Editing a minibinder against a bacterial rubrerythrin domain

The target was a bacterial rubrerythrin diiron-binding domain-containing protein.

Target sequence: MKGSNMELNNFGSIMSFAAELEGADRAFYEVAAASPACGAYKDLMEAFARDEKKNEKNMLRARREHVTEMVLEPITDFTSEPFMSDREITPQMSLEQIMARALALEEKAQNFYSQAAEKTKGLAEISRVLAKTGKKRAAHKARLEEISKPG

Starting binder: MNFDLSKFSDEQLEEILEDFGDMMKNTAENLREDFEAWRKNGGSEGELEKIVKKYEKLFERDIEFFEERLEKPEQQ

A model of the two together, with the target as the first chain:
């Protein structure tokens, strides 16, 4: 998920970035599920990866189905950089380090979807898809916080 | 229309069916939400008719997408 800052200035670019975000997070959870450090949470990581796969499909379907309905003023002050994070997992990383990266990407995804839903309020069906996906990411974050608590 | 399912593996068919089920569940959930909003906003018959027409189209689109998947296995 490394790259240059992208303008998220219309429906198409927003949905394309959402799909890229979901694909990168799916890959993160697939690698986490395969990591020996995450052995106790393998099933959880696999379930999260499946959720991200479904979210990615939803973003791409929404983009395809609504591309001809977008005749709106450009979206301003919305770019991709604030929502990027390091998603690499190395063999040396502990469970705690992997969980910290998972929490960070979930928080950034939640922030992205909240802002994207606000920016697309003029497209009620698109805003709804983005907001609902944000709630799913918030549930992921809550689950990770629960199992990452000290003590 | 006639579907030739022999061109799909069992795994491909399972994925297609799961995706269709997920789409139908999402569409139904959105219908429930729109109906609740309609009820809270006074429950006018004119707005209910708009909701019914909207979801007739959306369920039909879900079915069409499912049928399209069964006709074009290379898109999987």
């Amino acid at each position: 998920m490394k790259g240059s800052n992208m303008e998220l200035n219309n429906f198409g670019s927003i949905m394309s970035f959402a799909a890229e975000l979901e694909g990168a997070d799916r890959a993160f959870y697939e690698v986490a599920a395969a990591s020996p450090a995450c052995g106790a949470y393998k099933d959880l990581m696999e379930a999260f990866a499946r959720d991200e796969k479904k979210n990615e499909k939803n973003m791409l379907r929404a983009r395809r189905e609504h591309v001809t309905e977008m005749v709106l003023e450009p979206i301003t002050d919305f770019t991709s950089e604030p929502f990027m994070s390091d998603r690499e997992i190395t063999p040396q990383m502990s469970l705690e380090q992997i969980m910290a990266r998972a929490l960070a990407l979930e928080e950034k995804a939640q922030n992205f979807y909240s802002q994207a839903a606000e920016k697309t309020k003029g497209l009620a069906e698109i805003s709804r898809v983005l907001a609902k996906t944000g709630k799913k990411r918030a549930a992921h974050k809550a689950r990770l916080e629960e199992i990452s608590k000290p003590g | 229309m006639n579907f030739d399912l022999s061109k799909f593996s069992d795994e491909q068919l399972e994925e297609i069916l799961e995706d269709f089920g997920d789409m139908m569940k999402n569409t139904a959930e959105n219908l429930r939400e729109d109906f609740e909003a309609w009820r809270k906003n006074g429950g006018s018959e004119g707005e209910l008719e708009k909701i019914v027409k909207k979801y007739e189209k959306l369920f039909e689109r879900d079915i069409e997408f499912f049928e399209e998947r069964l006709e074009k296995p290379e898109q999987q």

Nothing was measured experimentally; all structures and binding effects are computational predictions.

The first design combined E18R and N30Q in the binder's first helix. E18 had formed a salt bridge with target K54, while N30 lay against target R128 and hydrogen-bonded to K132. The variant was predicted to lower affinity relative to the parent (the best design so far, here the starting binder) and was dropped. It could not be placed reliably on the target. Arginine facing a lysine may have been repulsive, but the edits were not separated.

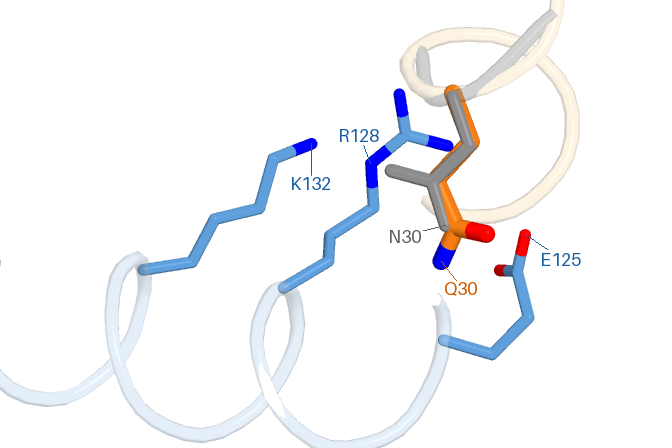
N30Q near target E125, R128 and K132, overlaid on the parent's pose, with the old side chain gray, the new one orange and target residues blue. In every panel, a dashed line is a polar contact in that particular model; a bond that most other predictions lack is treated as absent in the text.

Next, N30E alone replaced that asparagine beside target R128 and K132. The edit loosened the binder's predicted grip and was discarded. The pose became uncertain. Although an acid might seem suited to basic neighbors, this site may need a short, neutral amide.

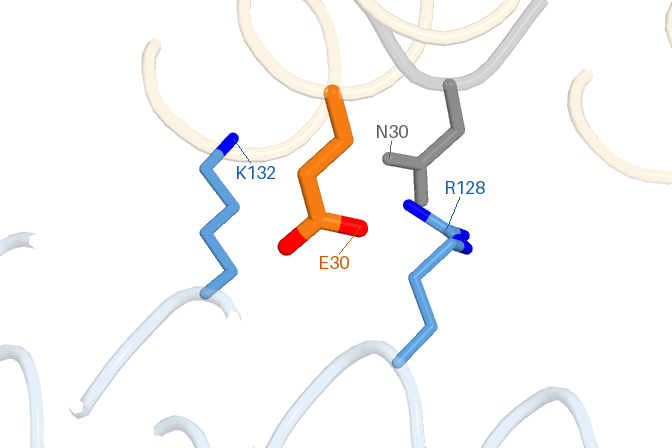
N30E with target R128 and K132.

D22E and D34E lengthened two first-helix acids. D22 had rested against target K54 in a salt bridge, and D34 had paired with target R128, close to the like-charged E125. The variant was expected to bind more weakly than the parent. No dependable pose emerged. Since charge was conserved, side-chain length probably mattered at one or both sites.

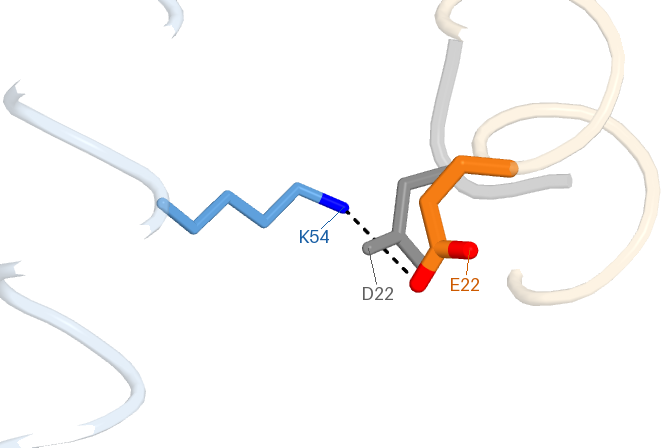
D22E with target K54.

R61W changed a second-helix arginine that lay against target E65 and formed a salt bridge with it. With this edit in place, the binder underperformed the parent in the prediction. Its placement was unclear, but tryptophan could not have supplied the positive charge that complemented E65.

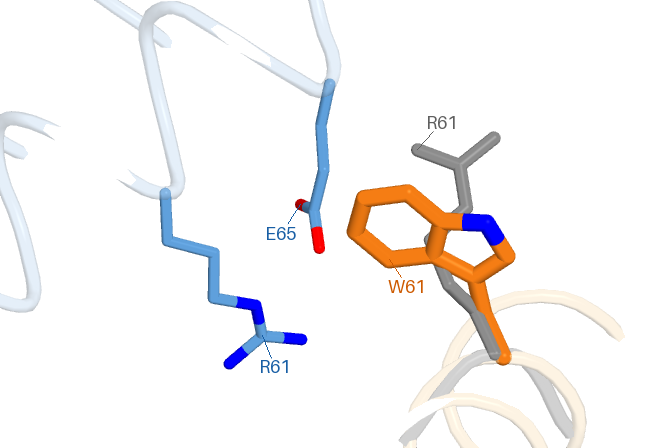
R61W near target R61 and E65, overlaid on the parent's pose.

N26D in the first helix came with F65W in the second. N26 had only grazed target K132, and F65 had grazed target R64. The pair was predicted to enhance affinity and became the new parent. D26 just brushed target N58, W65 found no stable partner, and binder E68 lost its salt bridge to target R64. These contacts did not explain the gain, and neither edit could be credited alone.

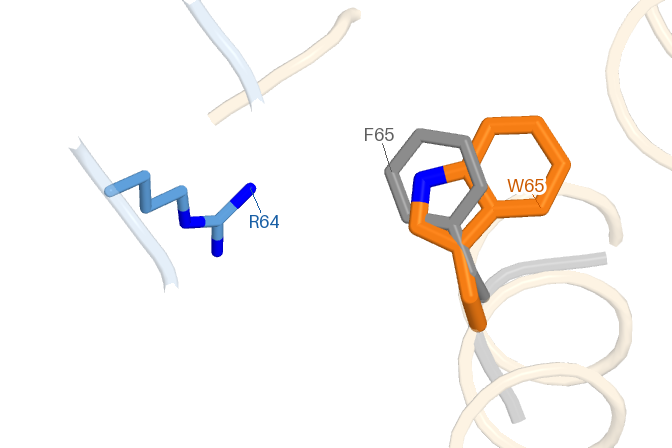
F65W with target R64.

R61N returned to binder R61, which in this parent only skimmed target E65. Grafting it on weakened the modelled grip, so arginine stayed. N61 made no lasting target contact. As with tryptophan, losing a positive charge near E65 was a plausible cause.

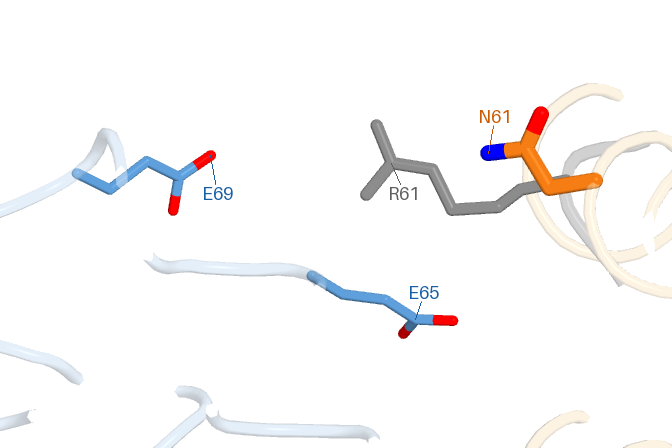
R61N with target E65 and E69.

D34E was then tried alone, changing the aspartate that bridged to target R128. The variant was expected to bind far more weakly than the parent. No reliable pose was found. An extra methylene may have misplaced the carboxylate, which could also account for the earlier result with D22E and D34E together.

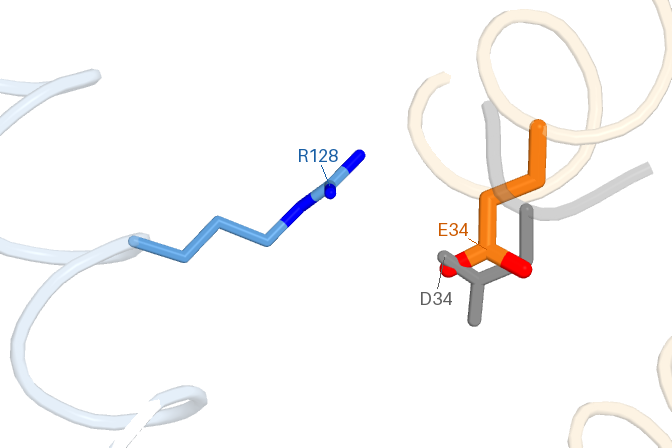
D34E with target R128.

E15Q neutralized a first-helix glutamate that formed salt bridges with target K53 and K57. With it in place, the binder fell short of the parent in predicted affinity. Q15 retained only a hydrogen bond to K53. The amide was similar in size, so the missing charge was the likely cost.

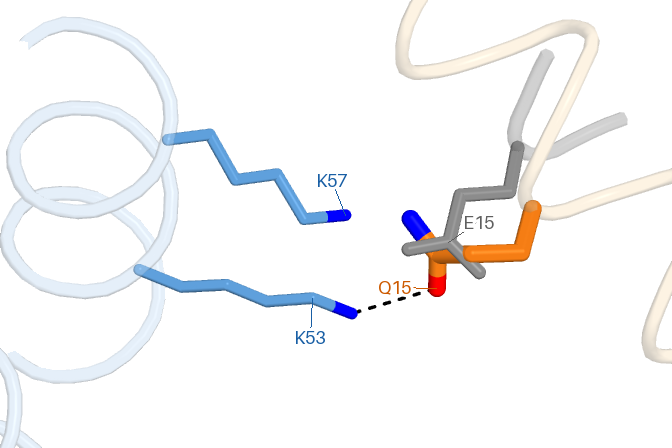
E15Q with target K53 and K57.

E18M was paired with N30D. E18 had bridged to target K54; N30 had nestled against target R128, hydrogen-bonding to it and to K132, with a backbone hydrogen bond to R128 as well. The variant was predicted to lower affinity sharply. Its pose was unresolved. Methionine cannot form a salt bridge, and aspartate lacks asparagine's side-chain hydrogen-bond donor, so either edit could have been responsible.

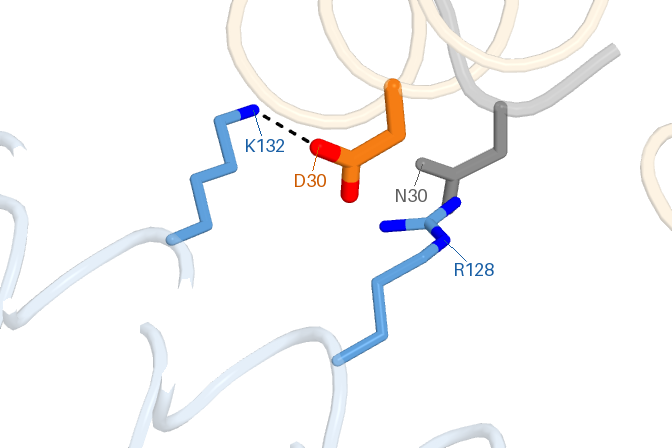
N30D with target R128 and K132.

E29L and N30L put leucines at adjacent positions. E29 had made only marginal contact with target K132, while N30 held its hydrogen bonds to target R128 and K132. Grafting on the pair greatly loosened the predicted grip. The binder had no well-defined placement. Leucine side chains cannot hydrogen-bond and probably suited this charged patch poorly, though each edit's share was unknown.

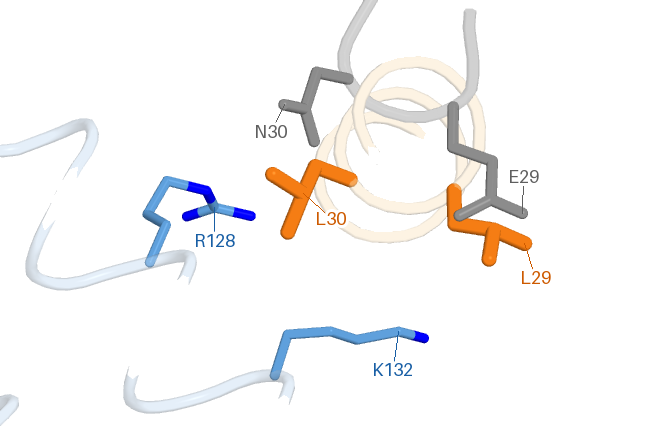
E29L and N30L with target R128 and K132.

D26N restored the original asparagine where D26 brushed target N58, and D34S replaced the aspartate paired with target R128. Binding was expected to be much weaker than the parent's. Again, no pose could be trusted. Serine removed the charge facing R128, but undoing the earlier N26D edit may also have contributed.

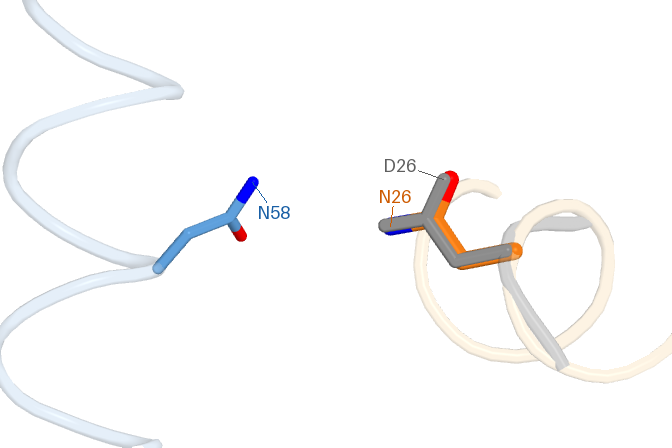
D26N near target N58, overlaid on the parent's pose.

R39K changed a first-helix residue with no persistent target contact. With it in place, the binder roughly matched the parent in the prediction, and the parent was kept. K39 also stayed clear of the target, as might be expected for a conservative edit outside the interface.

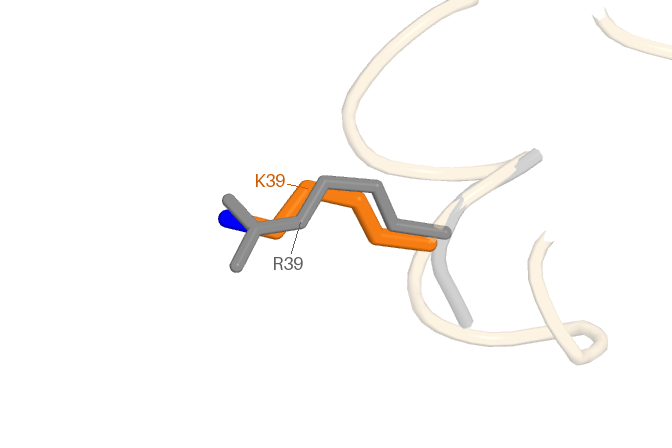
R39K, with no target residue near enough to be drawn.

R69D reversed the charge of a second-helix residue that had no regular partner on the target. It was predicted to enhance affinity and was carried forward. D69 formed salt bridges with target K57 and R61, and the pose shifted. Binder D19 now lay against target K54, Y55 hydrogen-bonded to target R128, and W65 gained a backbone hydrogen bond with target R61. Binder E15 lost its bridge to target K57, and M23 its packing on target R61. The edit probably helped by turning repulsion from a basic patch into attraction.

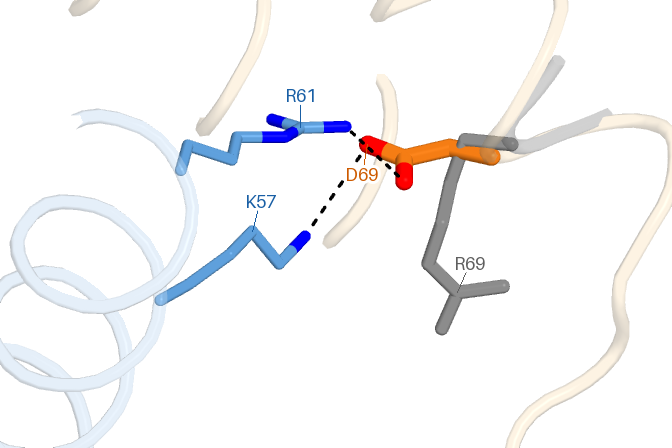
R69D with target K57 and R61, the old binder overlaid on the new pose.

K54L replaced the binder's own K54, in the second helix, which bridged to target E125 while sitting near the like-charged R128. Adding it loosened the modelled grip substantially, and it was dropped. L54 packed against E125 and R128 in a shifted pose. Despite some new contacts elsewhere, binder E18 and E29 lost their bridges to target K54 and K132, respectively. Hydrophobic packing apparently could not replace the charge pairing with E125.

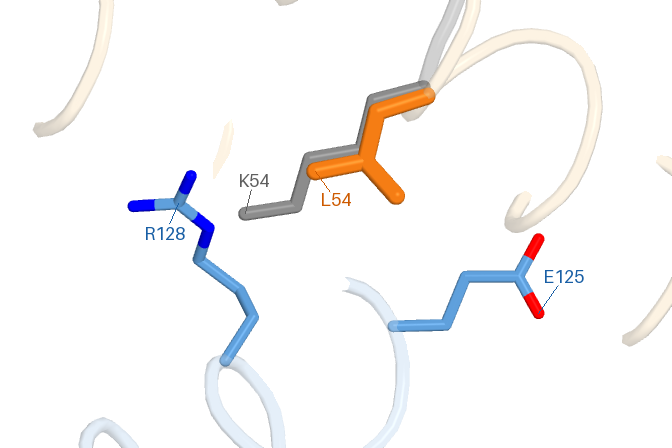
K54L with target E125 and R128, the old binder overlaid on the new pose.

E45D and L58Q changed two second-helix residues, neither in steady contact with the target. The variant was expected to bind more strongly than the parent and took its place. D45 remained unengaged, but Q58 hydrogen-bonded to target E65. Binder D19 and M23 gained a salt bridge and packing, respectively, with target R61, and N30 gained a hydrogen bond to target R128. Some contacts were lost, including binder E74's bridge to target K53. A polar amide beside E65 was a plausible source of the gain, although L58Q was never tested alone.

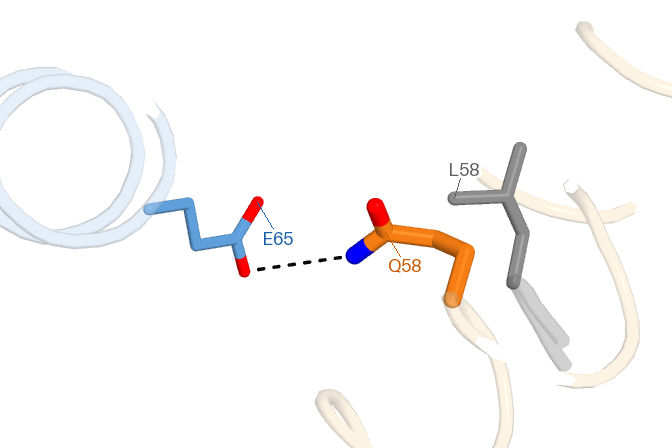
L58Q with target E65.

E33Y and K54Y introduced a tyrosine into each helix. E33 had bridged to target K132, and binder K54 had packed and paired with target E125. With these edits, the binder fell far behind the parent in predicted affinity. It could not be positioned with confidence. Lost charge pairing was a likely reason, consistent with K54L, though aromatic bulk at either site may have added to it.

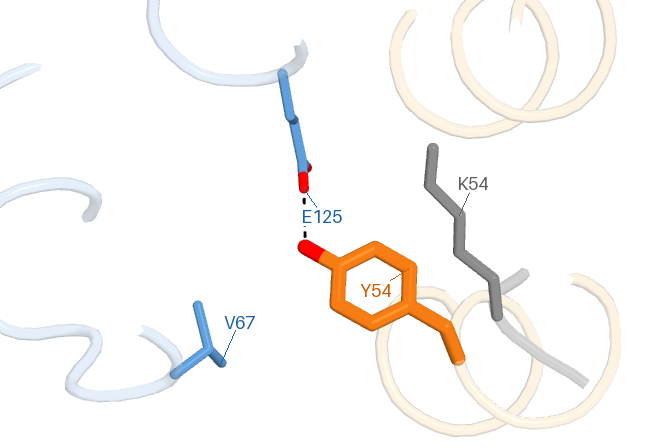
K54Y with target V67 and E125.

D69E lengthened the aspartate that bridged to target K57 and R61. The edit was predicted to lower affinity and was not kept. E69 held no stable target contact. Binder E15 regained its bridge to target K57, but D19 lost its bridge to target R61, and W65 lost contacts with target R64 and E65. Negative charge alone seemed insufficient; the shorter side chain probably positioned it better.

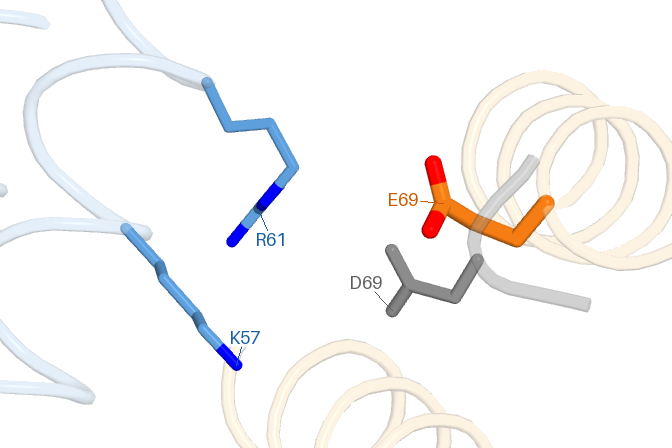
D69E with target K57 and R61.

The best design overall carried N26D, E45D, L58Q, F65W and R69D. It was predicted to bind far better than the starting binder, with a confidently modelled interface.

Final binder: MNFDLSKFSDEQLEEILEDFGDMMKDTAENLREDFEAWRKNGGSDGELEKIVKKYEKQFERDIEWFEEDLEKPEQQ

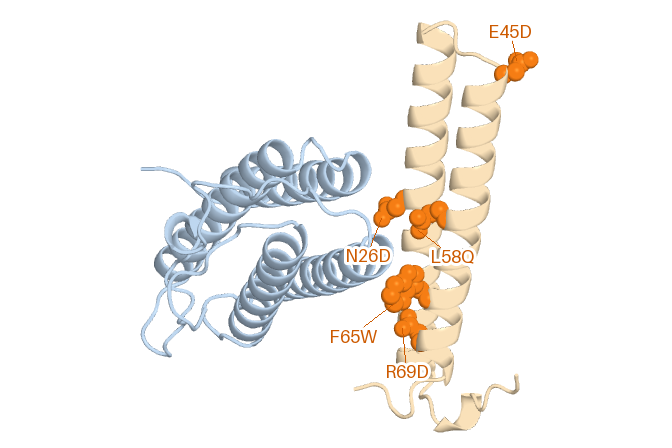
The final complex, with the target pale blue, the binder pale orange and side chains that differ from the start shown as orange spheres.

The predictions favored a largely acidic binder face against this target's lysines and arginines. In the final model, binder E15 met target K53, E18 and D22 met target K54, D19 and D69 met target K57 and R61, E68 met target R64, E29 and E33 met target K132, and D34 met target R128. Single edits supported keeping the charge at binder position 15 and choosing aspartate over glutamate at 34 and 69.

The target's acids favored basic partners, with binder K54 facing E125 and binder R61 facing E65. Binder position 30 favored asparagine, hydrogen-bonded to target R128 and K132. The final model also placed binder Q58 against target E65, Y55 against target R128, M23 against target R61, and W65 across target R61, R64 and E65, though none of their contributions was isolated.

The predictions argued against trading salt bridges for hydrophobic or aromatic side chains, replacing N30, lengthening well-placed aspartates, or leaving a positive charge at binder position 69.